# Fitting a helical minibinder to an HxlR-type domain

A phenylalanine, flanked in sequence by an arginine and an asparagine, marks the binding site on this target, an HTH hxlR-type domain-containing protein from Actinomycetota. Around it lie helices, strands and a proline-rich loop. The binder is a 75-residue minibinder.

Target sequence: MPPGTLAQRLVELERRYAVSILYASYEGCTRFNEFQQALGEIPPGTLVQRLVELERAGVLRREVRDARPPLVEYVLTGDGLRLRSVVDALAVWARA

Starting binder sequence: MRKFRSYEEFFEFVRERFEEELSEVSGEDDPEELAKVFDETAEKVKEEIGGEDPWDGNFDIYDVLMYFFDLVLRR

The two are predicted to dock like this:
């Protein structure tokens, strides 16, 4: 299987907190503090690392809004939106 | 407890600490190494301000750190 394919993208989803971050993203979180509050006890360095990894996997993209300070947001890409049904299914399973 | 006269003063205070921590890292585009810079800078800033929440209505340390982190990633 070539690099940068299905296998590479799946590995990023297997990392701790990755699916939880996506769930928070579908709920509207874009800023670091919003993700941190939604996930609770995630270490800050781990959170930023996961956001970068999801961005590199093409699931999120980084946007910088003109503010003071400039506001960094991580938003869902088209590919990220297509994962919603998978995350929803996991959420249904987890609630059972 | 450190107080700041302006947003720009706080911004520069955080920038200085971030750059110090970044200078100690050999792999600037390694997310794990950059995560350490993020954590170390936040801890240093919180220590120098004298608390975890520098003041009511204050600037969010993590918003400033996220911006500096983004600048490194865009190089």
């Amino acid at each position: 299987m070539p690099p940068g394919t299905l296998a590479q993208r799946l590995v990023e989803l297997e990392r701790r907190y990755a699916v939880s971050i996506l769930y928070a993203s579908y709920e509207g979180c874009t800023r670091f503090n919003e993700f941190q509050q939604a996930l609770g006890e995630i270490p800050p360095g781990t959170l930023v690392q996961r956001l970068v990894e999801l961005e590199r996997a093409g699931v999120l993209r980084r946007e910088v809004r003109d503010a003071r300070p400039p506001l960094v947001e991580y938003v869902l890409t088209g590919d990220g939106l297509r994962l919603r049904s998978v995350v929803d299914a996991l959420a249904v399973w987890a609630r059972a | 407890m450190r107080k700041f006269r302006s947003y720009e003063e706080f911004f520069e205070f955080v920038r200085e600490r971030f750059e110090e921590e970044l200078s100690e890292v050999s792999g600037e585009d390694d997310p794990e190494e950059l995560a350490k810079v993020f954590d170390e800078t936040a801890e240093k800033v919180k220590e120098e301000i004298g608390g975890e929440d520098p003041w009511d209505g204050n600037f969010d340390i993590y918003d400033v750190l996220m911006y500096f982190f983004d600048l490194v990633l865009r190089r």

All structures and binding effects described here are computed, and none is measured. Each mutant is built on and compared with the reference, the best design so far. Replacements are always in the binder.

## 1. What does A35G do?

A35G is predicted to strengthen binding and joins the reference. In binder helix 2, alanine rests against target G45, which the new glycine only grazes. Binder P31 gains target Q49, binder D70 shifts from target V72 to V64, and binder M66 loses target V48. Removing the methyl group may let the helix settle more comfortably against the target's backbone.

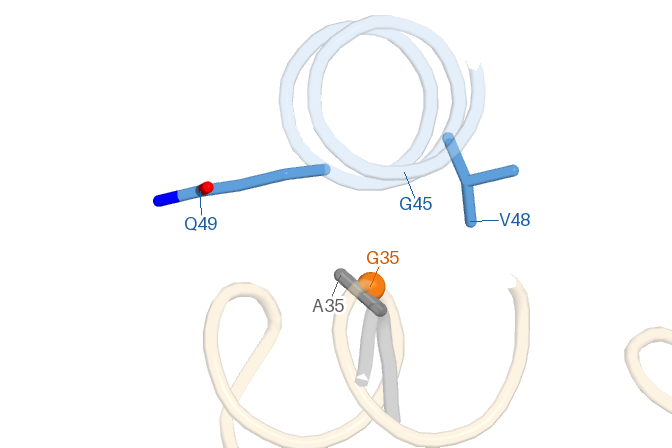
A35G near target G45, V48 and Q49, with the old side chain gray, the new one orange and target residues blue. Throughout, dashed lines are the polar contacts of just the one model drawn; the text counts only contacts that most of the models share.

## 2. How does F11Q+R74Q compare?

The pair is predicted to be neutral, and the reference stays. Binder position 11, in helix 1, has no stable contact as either residue. In helix 3, binder R74 brushes target R62 and V64, and glutamine brushes only R62. Apparently neither original side chain contributes much here.

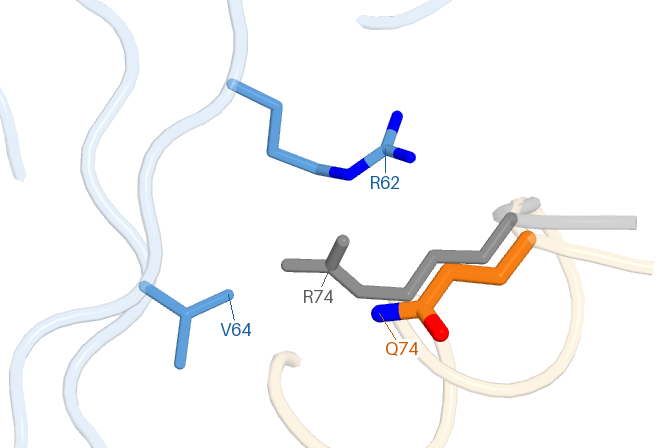
R74Q beside target R62 and V64.

## 3. What follows from D39N?

D39N is predicted to be harmless, though it is not adopted. The aspartate in binder helix 2 hydrogen-bonds to the backbone of target G45, while asparagine merely skims P44 and G45. Both that bond and the negative charge therefore seem dispensable.

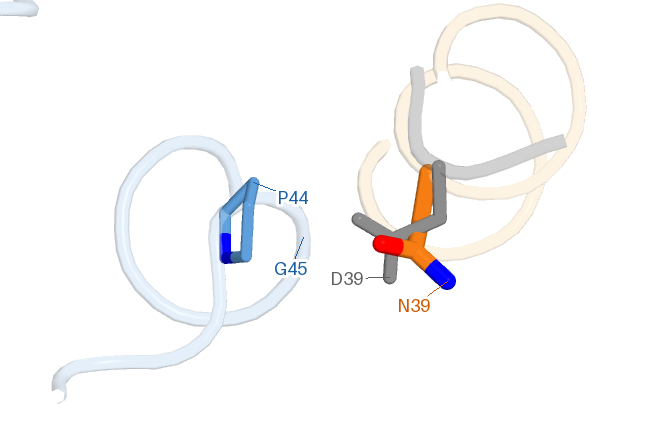
D39N beside target P44 and G45.

## 4. What about E8L+F59L?

Predicted binding is about the same, so the reference stands. Binder helix 1 gives up the salt bridge from E8 to target R68. Loop residue 59 of the binder goes from grazing target P69 to packing against it, while binder Y7 and V64 leave that proline. The gains and losses may cancel, or these contacts may simply matter little.

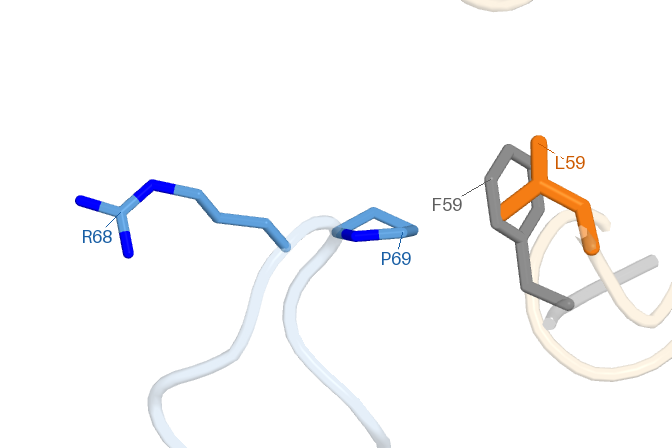
F59L near target R68 and P69.

## 5. How does Y62G+D63S fare?

This mutant is predicted to weaken binding greatly and is discarded. In binder helix 3, Y62 lies against target F32 and P44, and D63 forms a salt bridge with target R31. Their small successors make only glancing contacts. Losing the ring, losing the charge pair or loosening the helix with glycine could each be responsible.

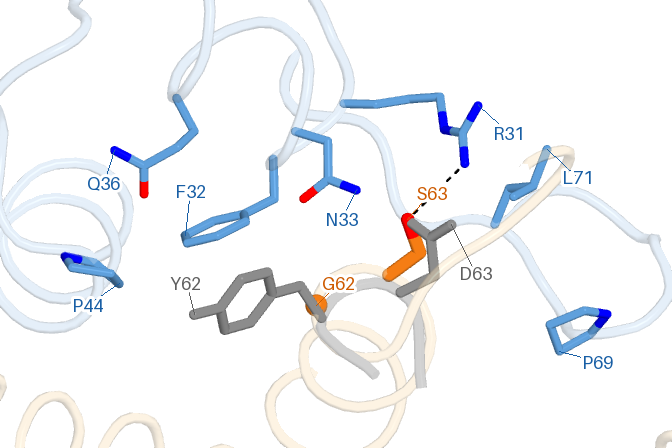
Y62G+D63S among target R31, F32, N33, Q36 and P44.

## 6. What is the effect of F11A+L73F?

The predicted effect is neutral, leaving the reference unchanged. Binder position 11 again makes no lasting contact. In helix 3, binder L73 touches target V52 and R62, but phenylalanine finds no regular partner. Binder L34 picks up target V52, which may compensate.

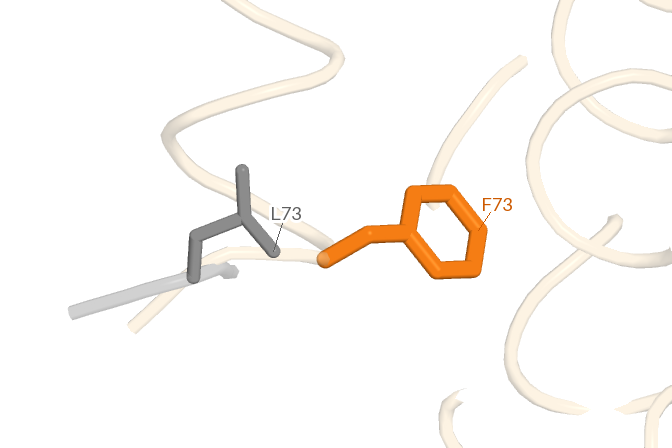
L73F, with the old binder laid onto the new pose and no target residue close enough to draw.

## 7. Where does D70F+L73Y land?

It is inferior by the score and is set aside. Binder D70, in helix 3, trades its salt bridge with target R62 for phenylalanine packing against target V52, R62 and Y74. Binder Y73 hydrogen-bonds to target R56, while binder D60 loses its hydrogen bond to target N33. The added rings may be too bulky together, shifting the helix despite their new contacts.

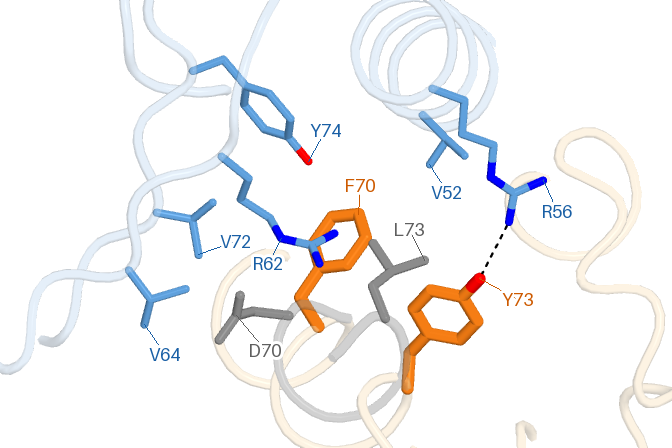
D70F+L73Y near target V52, R56, R62 and Y74.

## 8. What does F59V+D70A bring?

The combination is predicted to be harmful and is dropped. Valine in the binder loop meets target L71, where phenylalanine only brushed P69. Alanine at binder position 70 touches target V72 but gives up V64 and R62, salt bridge included. Binder E8 also loses its pairing with target R68. Alanine may be too short to cover the target's strands, though its effect is not isolated.

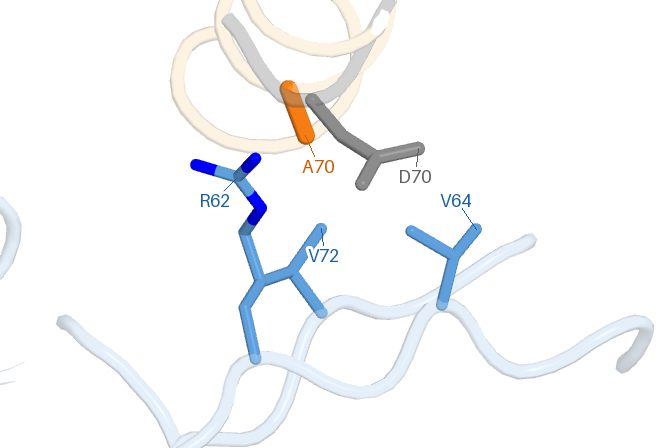
D70A facing target R62, V64 and V72.

## 9. How does D29Y compare?

D29Y is predicted to be strongly deleterious and is not kept. In the reference, this binder loop residue hydrogen-bonds through its backbone to target R56. The mutant cannot be placed reliably, so its contacts are unknown. Tyrosine has the same backbone atoms, which suggests that aspartate matters for shaping the loop or for offering negative charge near the arginine.

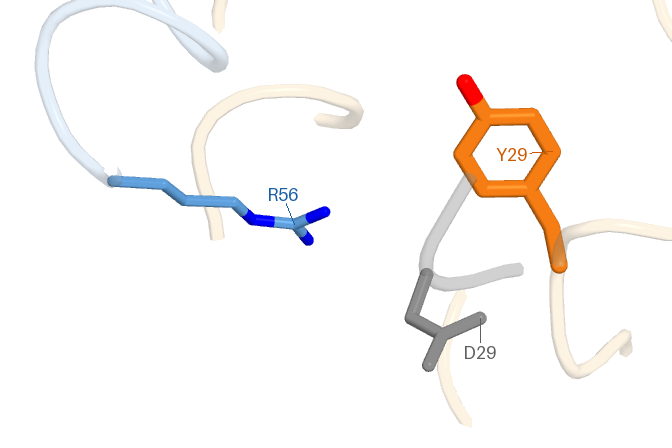
D29Y near target R56, with the mutant laid onto the earlier design's pose.

## 10. What happens with Y7K+R74Y?

Binding is predicted to weaken, and the reference holds. Binder Y7, in helix 1, leans on target R68 and P69, whereas lysine hydrogen-bonds to the R68 backbone. The new binder Y74 packs against target E55 and R62 and hydrogen-bonds to E55. A positive charge beside target R68 could be costly, but the two replacements cannot be judged separately here.

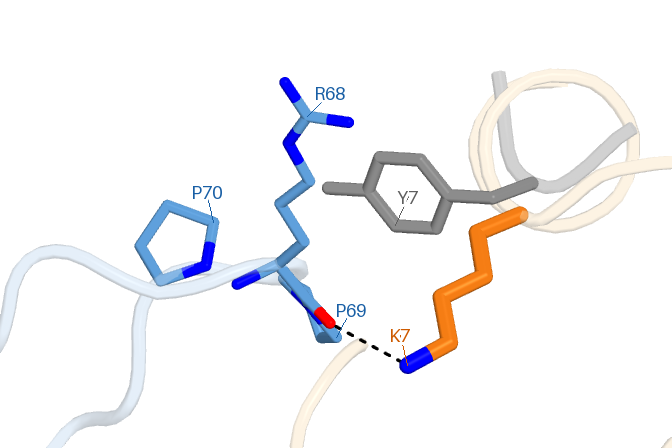
Y7K beside target R68, P69 and P70.

## 11. What does P31L+M66W do?

This pair is predicted to be deleterious and goes no further. In binder helix 2, leucine keeps proline's contacts with target Q49, V52 and E53 but loses R56, and binder D29 loses its bond to that arginine. In helix 3, tryptophan retains methionine's partners, target F32, V72 and Y74, adds V48 and V52, and hydrogen-bonds to target Y74. Disturbance near R56 may outweigh the extra packing, or tryptophan may be oversized.

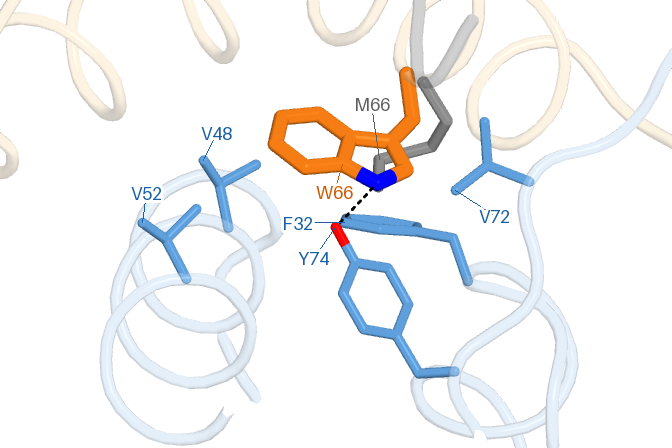
M66W among target F32, V48, V52, V72 and Y74.

## 12. How does D39Q+R74F fare?

The mutant is inferior by the score, so neither replacement is retained. Binder Q39 preserves the hydrogen bond to the target G45 backbone and adds packing on P44. Binder F74 settles against target R62, which arginine only brushed, while binder L73 loses R62. These contacts do not readily explain the decline.

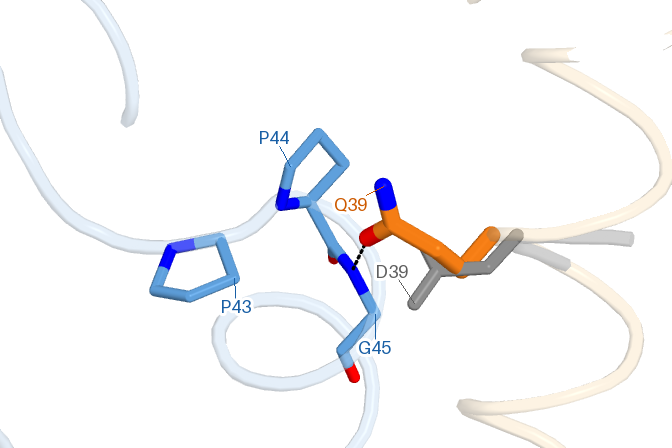
D39Q beside target P43, P44 and G45.

## 13. What about M66F+R74Y?

Together they are predicted to be beneficial, and both enter the reference. Binder F66 keeps target F32, V72 and Y74 and reaches V48, while binder Y74 packs against target R62. Binder G27 gains a backbone hydrogen bond to target R56, and binder L34 meets target V52. A rigid phenyl ring plausibly fills the hydrophobic patch better than methionine, although neither replacement is tested alone.

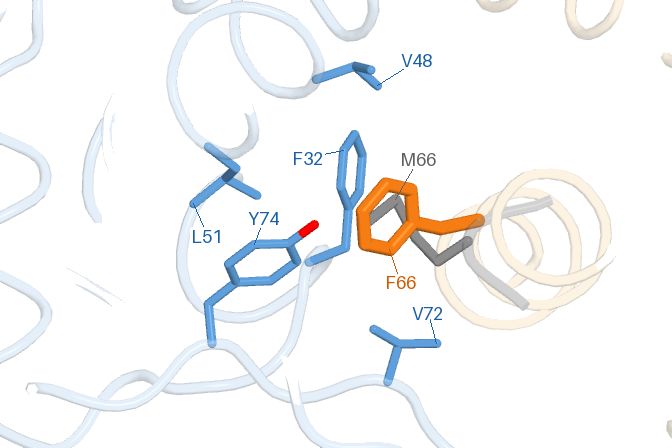
M66F among target F32, V48, L51, V72 and Y74.

## 14. What follows from Y62Q+F69R?

A large weakening of binding is predicted, and the pair is rejected. In helix 3 of the reference, binder Y62 covers target F32, Q36 and P44, and binder F69 lightly touches target V48. No dependable arrangement emerges for the mutant. Polar side chains probably suit this hydrophobic surface poorly, and both mutants that remove binder Y62 fare badly.

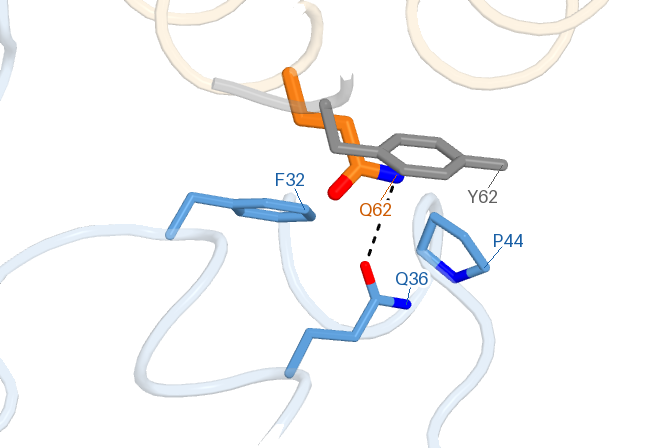
Y62Q near target F32, Q36 and P44.

## 15. Where does Y7W+L34R land?

It is far inferior by the score and is abandoned. Binder W7 keeps tyrosine's contacts with target P69 and P70 and adds R68. In helix 2, binder L34 sits against target V52, whereas arginine has no consistent partner. Hydrogen bonds appear elsewhere, but binder G27 and P31 lose target R56. Putting a charge at a hydrophobic position is a likely cause, though tryptophan may contribute.

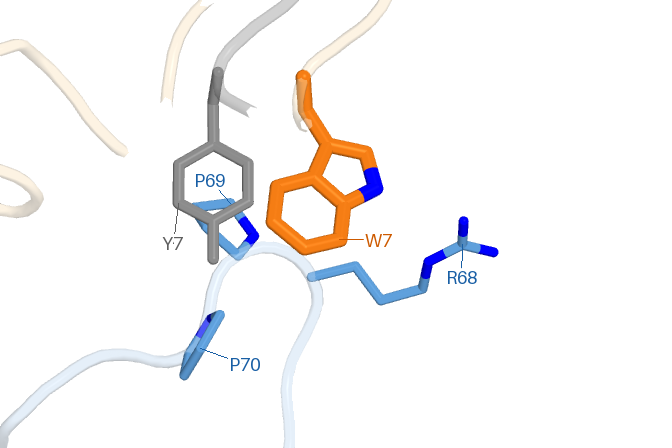
Y7W beside target R68, P69 and P70.

## 16. What is the effect of F38L?

F38L is predicted to be very harmful, and phenylalanine stays. From binder helix 2, its ring spans target F32, P44 and V48, while leucine reaches only V48. Binder G27 and P31 also lose target R56. This single replacement suggests that hydrophobicity alone is insufficient and that the position needs the ring's size and shape.

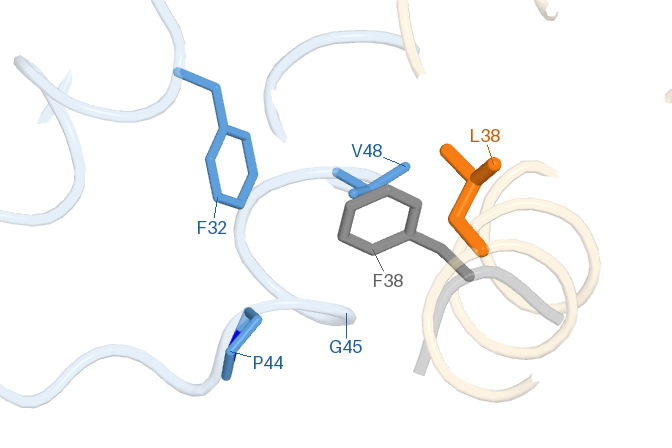
F38L among target F32, P44, G45 and V48.

## 17. What does F69M bring?

F69M is predicted to weaken binding sharply and is left out. Methionine packs against target V48, which binder F69 only skims, while binder G27 loses its bond to target R56. The local contacts do not account for so large a drop. The ring may brace the binder's own core and keep its helices in position.

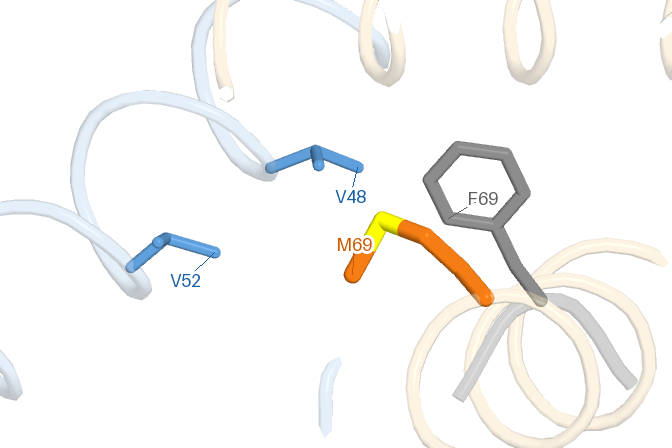
F69M near target V48 and V52.

## 18. What happens with L34K+F38Y?

The predicted result is strongly deleterious, so the reference remains. Binder L34 ordinarily contacts target V52, and binder F38 contacts target F32, P44 and V48. The mutant's placement is too uncertain to interpret. Both replacements bring polar groups to a nonpolar surface, where burying a charge or a hydroxyl is probably costly.

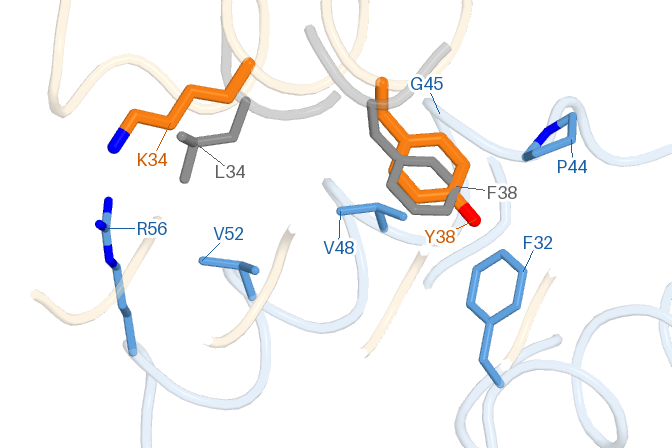
L34K+F38Y near target F32, P44, V48 and V52.

## 19. How does D39Y+D70N compare?

This pair is predicted to be helpful, and both replacements are carried forward. Binder Y39 exchanges the hydrogen bond to target G45 for packing against P44. Binder N70 keeps contact with target R62 and V72 without the salt bridge. Binder F66 gains target L51, while binder Y7 leaves target P69 and P70. Tyrosine may favor the proline's nonpolar ring while asparagine preserves aspartate's shape, but the credit cannot be divided.

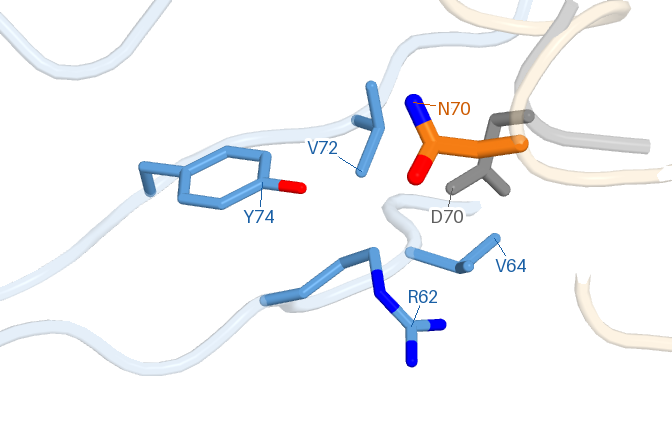
D70N beside target R62, V64, V72 and Y74.

## The resulting design

The best design combines A35G+D39Y+M66F+D70N+R74Y. It is far superior to the start by the score, and its interface is predicted with confidence.

Final binder sequence: MRKFRSYEEFFEFVRERFEEELSEVSGEDDPEELGKVFYETAEKVKEEIGGEDPWDGNFDIYDVLFYFFNLVLYR

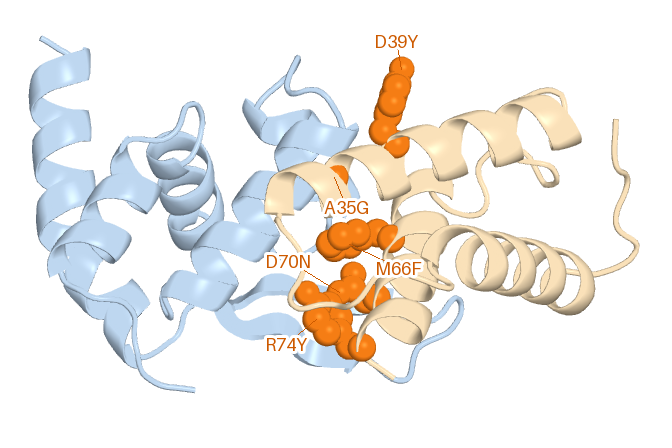
The final complex, with the target pale blue, the binder pale orange and side chains that differ from the start as orange spheres.

## What this target wants

The predictions favor aromatic side chains over the hydrophobic surface around target F32, P44, V48 and V72. Binder F38, Y62 and F66 carry this region, supported by F69 and by L34 against target V52. The evidence is clearest for F38 and F69, where single nonaromatic replacements are predicted to be very harmful. Glycine is favored at binder position 35, opposite target G45.

At the edges, the predictions favor keeping binder D29 and P31 near target R56, and binder D63 paired with target R31, although only D29 is tested alone. Near target R62, a compact polar residue at binder position 70 appears suitable and needs no charge. Tyrosines at binder positions 39 and 74 accompany predicted gains, but only in pairs, and R74Y also appears in an inferior mutant. Binder positions 8, 11 and 73 look more tolerant.

The predictions argue against charges at binder positions 34 and 69, removal of the central rings, and bulk at position 29. Extra contacts alone are a poor guide, since several mutants gain them and are still predicted to bind more weakly.